# Reading substitutions in a minibinder against an SRPBCC family protein

The target is a bacterial SRPBCC family protein.

Target sequence: MAVLNVHSRRLPAAAEQVGVLLDSLASPADRLWPHQTWPSMRFDRPLEVGAVGGHGPIRYRIEAYLPGRWIRFRFTAPRGFDGFHEYIVRESSDGHATLQHLCTMRLRGSARLTWPLFYRPLHDALIEDSIDLAEWAATAASQPTGRWTYQVRLLRALSGRIRRRAARGHSQHLTPPIDGGDPKSAKRH

Starting binder sequence: SKKIVKEWIEDIEILRAWVQEAYDMAEKNNKEDPTDKRKRAVAMYKSQLVSLDAILKILRETLAKM

In silico complex, binder last:
Amino acid sequence: MAVLNVHSRRLPAAAEQVGVLLDSLASPADRLWPHQTWPSMRFDRPLEVGAVGGHGPIRYRIEAYLPGRWIRFRFTAPRGFDGFHEYIVRESSDGHATLQHLCTMRLRGSARLTWPLFYRPLHDALIEDSIDLAEWAATAASQPTGRWTYQVRLLRALSGRIRRRAARGHSQHLTPPIDGGDPKSAKRH
Amino acid sequence: SKKIVKEWIEDIEILRAWVQEAYDMAEKNNKEDPTDKRKRAVAMYKSQLVSLDAILKILRETLAKM
């Protein structure tokens, strides 16, 4: 049974900026793997060809690594996963990057059932959460440093004075800077 | 064969252990700060555990008859 599973999204950032996220994988500062809602990706050493690791029961070895652009993980478990998964940072003509995750393999034995019923739904949710995290980081990086940063600084300064005067009462809310969709799992740790 | 059924049980038990861990994490996070996304994740993991347990029950009963 052959699998080709592709997730792709154009991000509001340059390939170099998205590439920084890629290179953060499996580090204490991982900004691409959604570790707040999913078990962490870990390796026996820093990212390099031959590093061995995975997430949960899904084990793999790094087969290819071009920093900032490409990383391929060759499956070593579970049993019957014969293939790899990879992240690719692609450039587009408008100066924005596309982040792609590809999983391709042949399935053998029980994997022919466990993939479509269990692993694939988990995989699709995990990878979409990963790309959401990257998009959130790319969106934050694309904010105009002048206008929005000034407005945020002003709001913080005003809120600080209001909080100090209202410390005995309810200090209610700072308006979130931009997007009500700011994912709580993306930046809180 | 008996060996194949044992292999399938082992493979599914390994997966179940991970889905259980994911469920526990998602439930903790949703308790602390409920969102629609977190509620959907909890429901998805719970559904996975129910299905995995049903399949394991069938396989274990099959093995016991062999």
């Amino acid at each position: 049974m052959a699998v080709l599973n592709v997730h792709s999204r154009r991000l509001p950032a340059a390939a170099e900026q998205v590439g920084v996220l890629l290179d953060s994988l499996a580090s204490p500062a991982d900004r691409l793997w959604p570790h707040q809602t999913w078990p962490s990706m870990r390796f026996d050493r820093p990212l390099e060809v031959g590093a061995v690791g995975g997430h949960g029961p899904i084990r793999y070895r790094i087969e290819a690594y071009l920093p900032g652009r490409w990383i391929r993980f060759r499956f070593t478990a579970p049993r019957g996963f014969d293939g790899f998964h990879e992240y690719i940072v692609r450039e587009s003509s408008d100066g924005h990057a596309t982040l792609q995750h590809l999983c391709t393999m042949r399935l053998r034995g029980s994997a022919r059932l466990t993939w479509p019923l269990f692993y694939r739904p988990l995989h699709d949710a995990l990878i979409e959460d990963s790309i959401d995290l990257a998009e959130w980081a790319a969106t934050a990086a694309s904010q105009p440093t002048g206008r929005w940063t000034y407005q945020v600084r002003l709001l913080r300064a005003l809120s600080g004075r209001i909080r100090r005067r209202a410390a005995r009462g309810h200090s209610q809310h700072l308006t979130p800077p931009i997007d009500g969709g700011d994912p709580k799992s993306a930046k809180r740790h | 064969s008996k060996k194949i059924v044992k292999e399938w049980i082992e493979d599914i038990e390994i997966l179940r252990a991970w889905v259980q861990e994911a469920y526990d994490m998602a439930e903790k996070n949703n308790k602390e700060d409920p969102t629609d996304k977190r509620k959907r994740a909890v429901a998805m993991y719970k559904s996975q555990l129910v299905s995995l347990d049903a399949i394991l029950k069938i396989l274990r009963e099959t093995l016991a008859k062999m």

All structures and binding changes here come from computer prediction, not laboratory measurement.

## 1. E7D and L15G

Is there any predicted binding penalty from making E7D and L15G in the starting design, our first baseline?

Result: Yes, a large one, and the baseline stays. In the binder's first helix, E7 forms a salt bridge with target R79, while L15 rests against target F118 and Y119. The variant cannot be placed reliably on the target, so its contacts are unknown. Aspartate has a shorter reach, and glycine both removes a nonpolar side chain and tends to loosen a helix; either substitution could contribute.

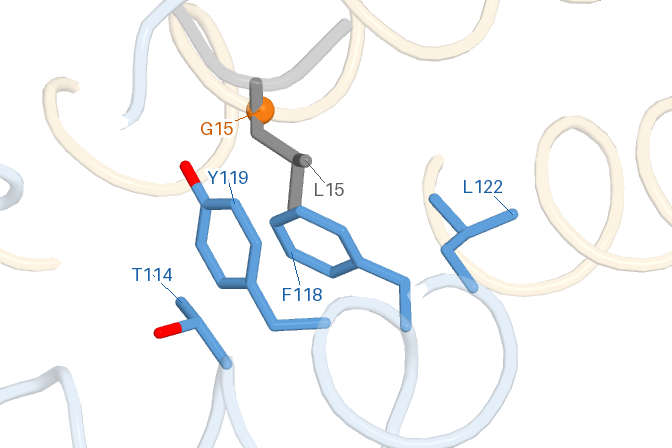
L15G beside target T114, F118, Y119 and L122, with the old side chain gray, the new residue orange and target residues blue. Throughout, dashed lines are the polar contacts of just the one model drawn; the text goes by what most predictions agree on, which may be fewer bonds.

## 2. Q48M

May I ask whether Q48M is bad news for predicted binding?

Result: No, it is very good news, and this variant becomes the baseline. On the binder's second helix, Q48 touches only target F118, whereas M48 also reaches P121 and L122. A flexible, nonpolar side chain probably suits this hydrophobic patch better than an amide does. The gain comes even though binder K37 loses its salt bridge to target D132 and binder M44 leaves target A125.

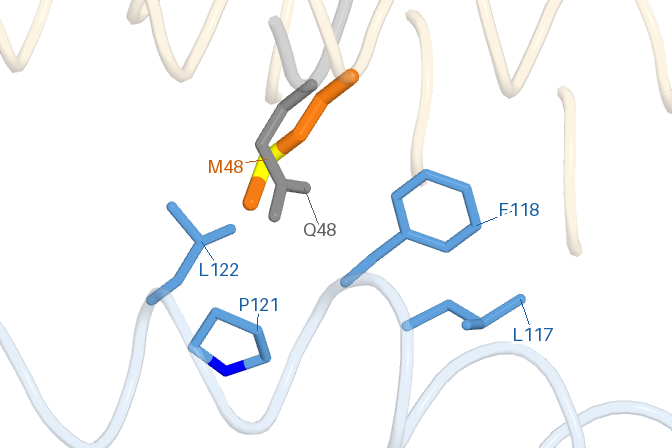
Q48M with target L117, F118, P121 and L122.

## 3. Y45S and I55S

What is the net effect on modelled binding when the baseline takes on Y45S and I55S?

Result: Essentially none, so neither is kept. Binder Y45 lies against target L122 and binder I55 against target F118, and neither serine holds a lasting contact. Elsewhere, binder E21 gains target P39 and binder W8 loses target G109. The two large side chains appear dispensable here.

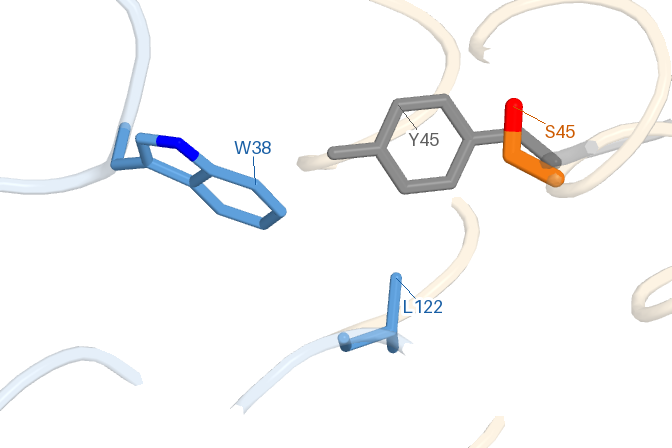
Y45S near target W38 and L122.

## 4. I12F and W18F

Is the variant with I12F and W18F predicted to strengthen or weaken binding?

Result: It is predicted to strengthen it, and both substitutions join the baseline. Binder I12 only grazes target T114, while the larger F12 settles against it. Binder F18 keeps tryptophan's contacts with target P39, G56, P57, Y119 and L122, giving up I58. Fuller packing at position 12 or an easier fit at 18 could explain the gain, but the pair does not separate them.

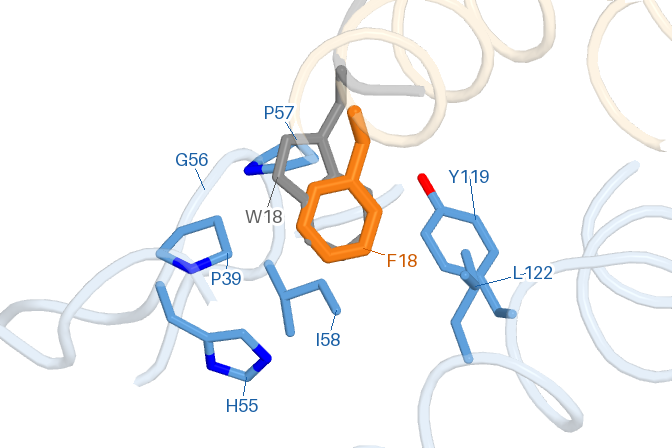
W18F among target P39, H55, G56, P57, I58, Y119 and L122.

## 5. W8M and M25Y

Do W8M and M25Y carry any predicted binding penalty?

Result: Yes, they do, and both are dropped. Binder W8 covers target G109, S110 and L113, but methionine merely brushes the last two. Farther along the same helix, M25 meets target T37 and W38, while tyrosine makes only faint contact with T37. Thinner packing at both sites plausibly explains the loss, though each one's share is unknown.

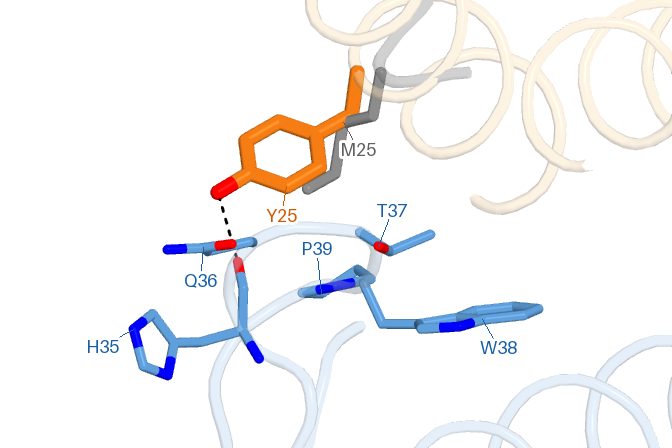
M25Y beside target residues H35 through P39.

## 6. E10N

Would you say E10N is bad news for predicted binding?

Result: No, it is neither good nor bad, and the baseline stands. Binder E10 forms a salt bridge with target R79, which the neutral asparagine hardly reaches. Binder E7 also loses its salt bridge and backbone hydrogen bond to that arginine. Binder D11 may supply enough charge pairing to make these losses tolerable.

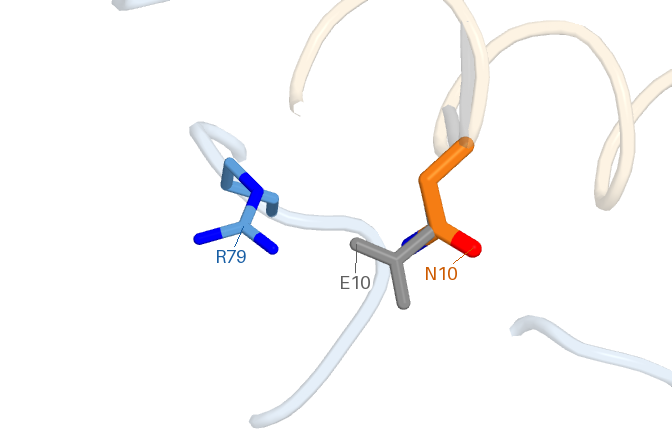
E10N near target R79, with the old binder laid onto the new pose.

## 7. E21Q

What is the net effect of E21Q on computed binding?

Result: There is no appreciable effect, so E21 stays. This binder glutamate leans on target P39, whereas glutamine finds no consistent partner, and binder F18 also loses touch with target G56. Neither contact seems to contribute much.

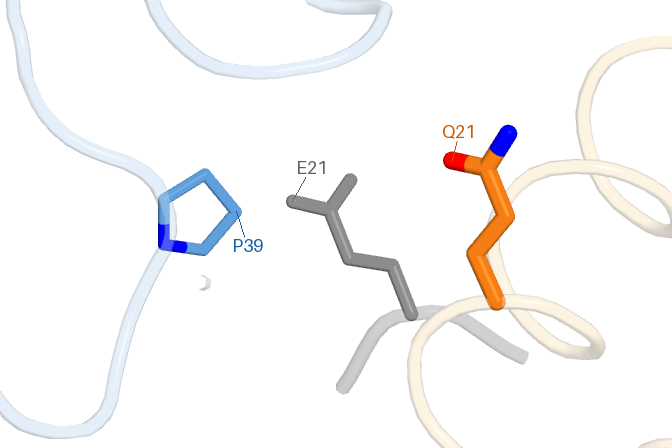
E21Q next to target P39.

## 8. F12D and K37M

Are F12D and K37M together expected to strengthen or weaken binding?

Result: They are expected to weaken it greatly, and neither is kept. In the baseline, binder F12 sits against target T114, and binder K37 pairs with the charge of target D129. The variant has no dependable bound structure. Methionine cannot form that salt bridge, and aspartate puts a charge where a nonpolar ring packs, so either could be responsible.

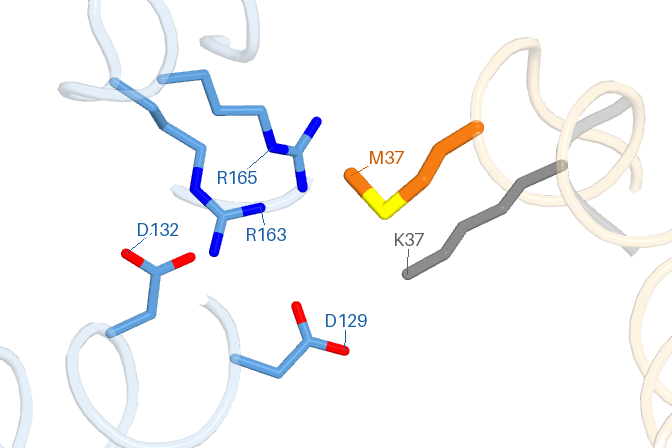
K37M with target D129, D132, R163 and R165.

## 9. E7N and A22L

Any predicted binding penalty from E7N and A22L?

Result: None; they bring a bonus, and both enter the baseline. Binder A22 scarcely reaches target W38, but leucine fits against W38, P39 and L122. Binder N7 gives up the salt bridge to target R79 while still touching and hydrogen bonding to it, and binder Y45 loses target W38. Filling the hydrophobic space at position 22 is an appealing explanation, although leucine is not tested alone.

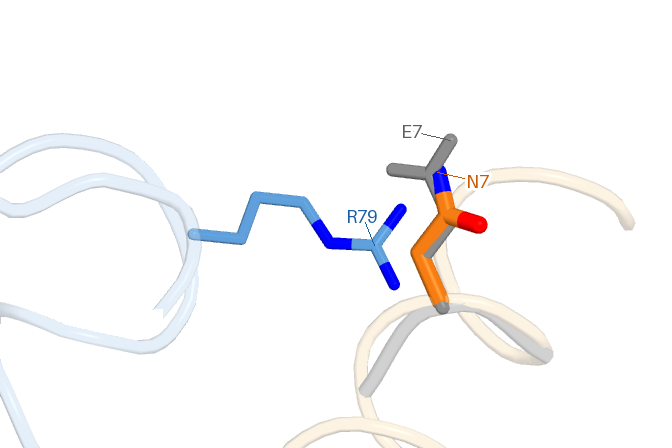
E7N beside target R79.

## 10. M25V and L52V

May I ask whether M25V and L52V are bad news for modelled binding?

Result: No, they are neither good nor bad, and the baseline is unchanged. Valine at binder position 25 loses methionine's hold on target T37 and W38, while valine at 52 still reaches target F118. This tolerance suggests that the penalty in variant 5 comes from losing binder W8 or introducing tyrosine, more than from losing M25's contacts.

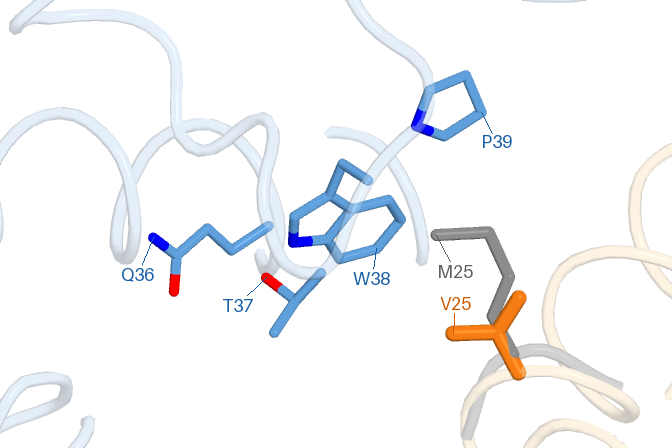
M25V near target Q36, T37, W38 and P39.

## 11. N29Q

What net effect does N29Q have on predicted binding?

Result: Practically none, and it is not carried forward. Binder N29 skims target Q36 and T37, and the longer glutamine makes a hydrogen bond to the backbone of Q36. Such a bond may do little more than replace one with water.

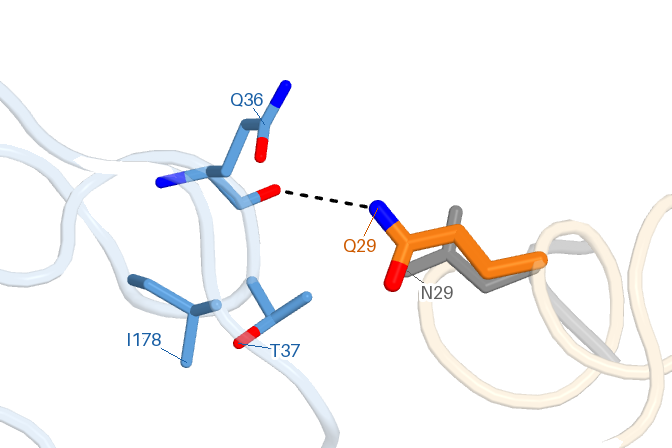
N29Q with target Q36, T37 and I178.

## 12. E21L and L22V

Is the variant with E21L and L22V predicted to strengthen or weaken binding?

Result: Neither; predicted binding stays about the same, as does the baseline. Binder L21 meets target P39 more fully than glutamate does, while V22 keeps target W38 and P39 but loses L122. Binder F18 adds target H55 and I58, and binder M25 adds target P39. The gains and the loss may offset one another.

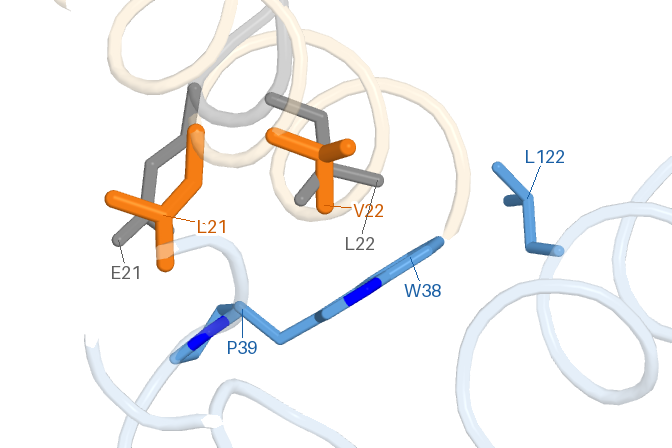
L22V and E21L beside target W38, P39 and L122.

## 13. F18Y

Is there a computed binding penalty from F18Y?

Result: None, and no bonus either, so F18 remains. The binder's tyrosine preserves the contacts with target P39, G56, P57, Y119 and L122 and adds I58. The shared aromatic ring probably does the work, with the hydroxyl simply accommodated.

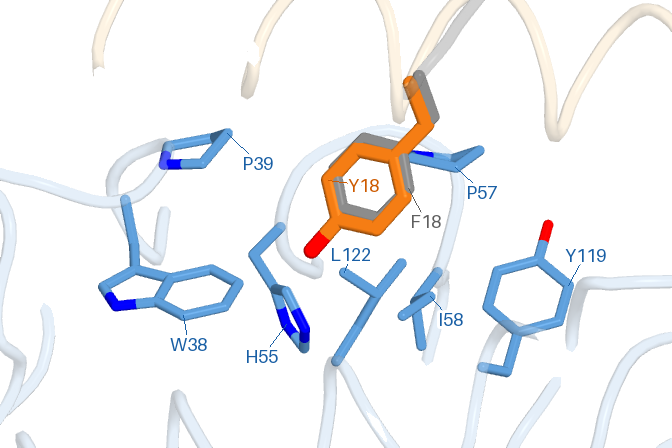
F18Y among target W38, P39, H55, P57, I58, Y119 and L122.

## 14. L15A

Do you think L15A is bad news for predicted binding?

Result: No, it is neither good nor bad, and the baseline keeps leucine. Binder L15 spans target T114, F118 and Y119. Alanine retains only Y119, while binder F12 picks up target L113. Since a small, helix-friendly residue suffices here, the loss in variant 1 may reflect glycine's flexibility, the accompanying E7D or that earlier baseline's sparser packing.

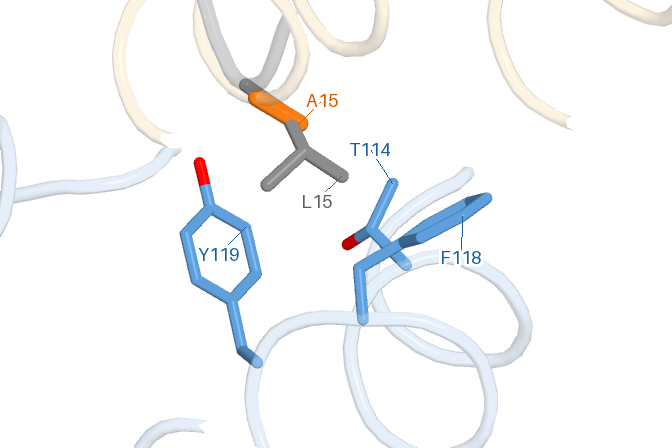
L15A near target T114, F118 and Y119.

## 15. I14S and Y45K

What is the net effect on modelled binding of adding I14S and Y45K?

Result: There is little net effect, and neither is adopted. Serine at binder position 14 keeps only a trace of isoleucine's contact with target P57. Binder K45 still lies against target L122, presumably through its hydrocarbon stem. New contacts from binder F18 to target I58 and binder M25 to target P39 may compensate.

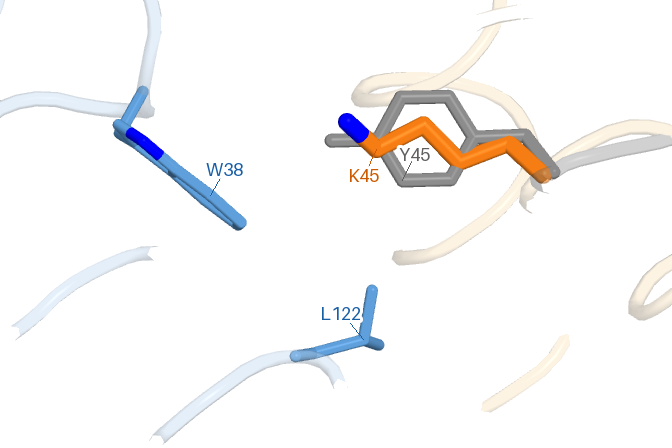
Y45K beside target W38 and L122.

## 16. F18W and L52W

Are F18W and L52W predicted to strengthen or weaken binding?

Result: They are predicted to weaken it sharply, and the baseline holds. Both tryptophans touch more of the target: binder W18 adds H55 and I58, and binder W52 adds T114 to its contact with F118. However, binder M48 loses target P121 and binder S51 loses target F118. The extra bulk may displace the second helix. Earlier baselines carry W18 with M48 still reaching target P121, which casts suspicion on W52 without isolating it.

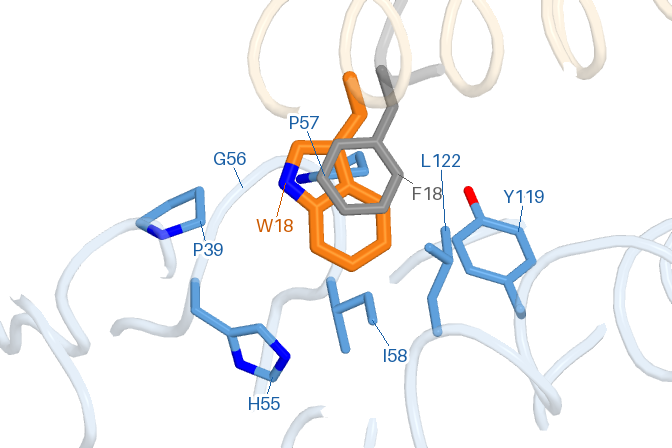
F18W among target P39, H55, G56, P57, I58, Y119 and L122.

## 17. M44E and Y45M

Any expected binding penalty from M44E and Y45M?

Result: None, nor any bonus, so both are left out. Binder M44 has only a glancing contact with target L122, and glutamate has no stable one, while M45 takes over tyrosine's place against L122. Binder M25 gains target P39, and binder N29 hydrogen bonds to the backbone of target Q36. Position 44 seems peripheral enough to accept a charge.

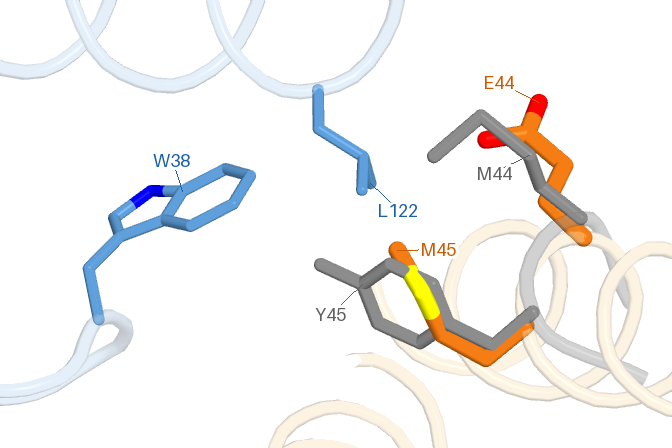
Y45M and M44E near target W38 and L122.

## 18. F12H and F18I

May I ask whether F12H and F18I are bad news for predicted binding?

Result: Yes, very bad news, and neither is retained. Binder F12 normally meets target T114, while binder F18 links target loop residues P39, G56 and P57 with helical Y119 and L122. The variant's placement is too uncertain to assign contacts. Histidine is more polar, and branched isoleucine lacks a flat ring, so either could disrupt this packing.

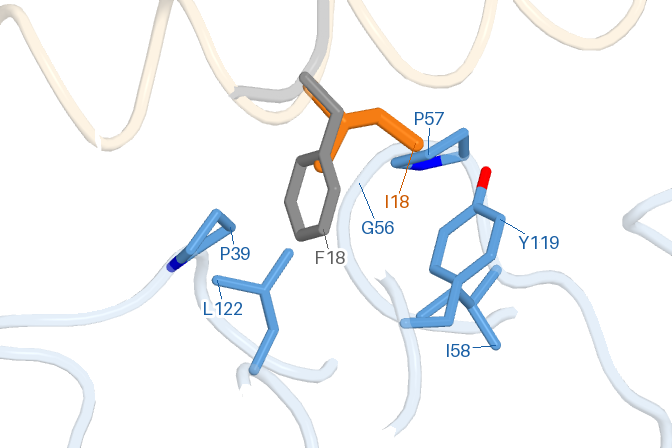
F18I with target P39, G56, P57, I58, Y119 and L122, the variant laid onto the earlier design's pose.

## The best design and what the predictions favor

Variant 9 is the best overall, carrying E7N, I12F, W18F, A22L and Q48M. Its interface is modelled with confidence, and its predicted binding is far better than the start's.

Final binder sequence: SKKIVKNWIEDFEILRAFVQELYDMAEKNNKEDPTDKRKRAVAMYKSMLVSLDAILKILRETLAKM

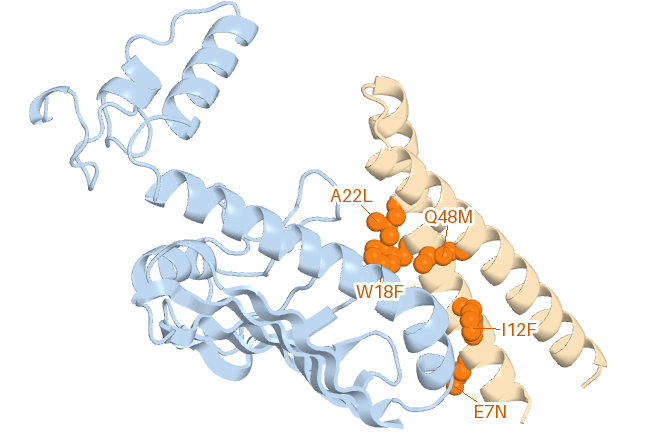
The final complex, with the target pale blue, the binder pale orange and side chains that differ from the start as orange spheres.

The predictions favor well-fitted nonpolar side chains along both binder helices. The clearest case is methionine at position 48, against target F118, P121 and L122. They also favor phenylalanine or tyrosine at binder position 18, between the target's loops and helix, phenylalanine at 12 against target T114, and leucine at 22 against target W38, P39 and L122, although those gains come from paired substitutions.

Around this core, binder N7, E10 and D11 offer polar or acidic partners to target R79, and not every salt bridge there appears necessary. Binder W8, on target G109, S110 and L113, and binder K37, paired with target D129, are prudent to keep, though neither is tested alone. Binder positions 14, 21, 29, 44, 45 and 55 tolerate the substitutions tried, and smaller nonpolar residues are accepted at 15, 25 and 52.

The predictions disfavor the combinations that put glycine at binder position 15, a polar residue at 12, isoleucine at 18, tryptophan at 52, or methionine at 8 with tyrosine at 25. Added bulk appears useful only where it fills available space and leaves the neighboring core packing intact.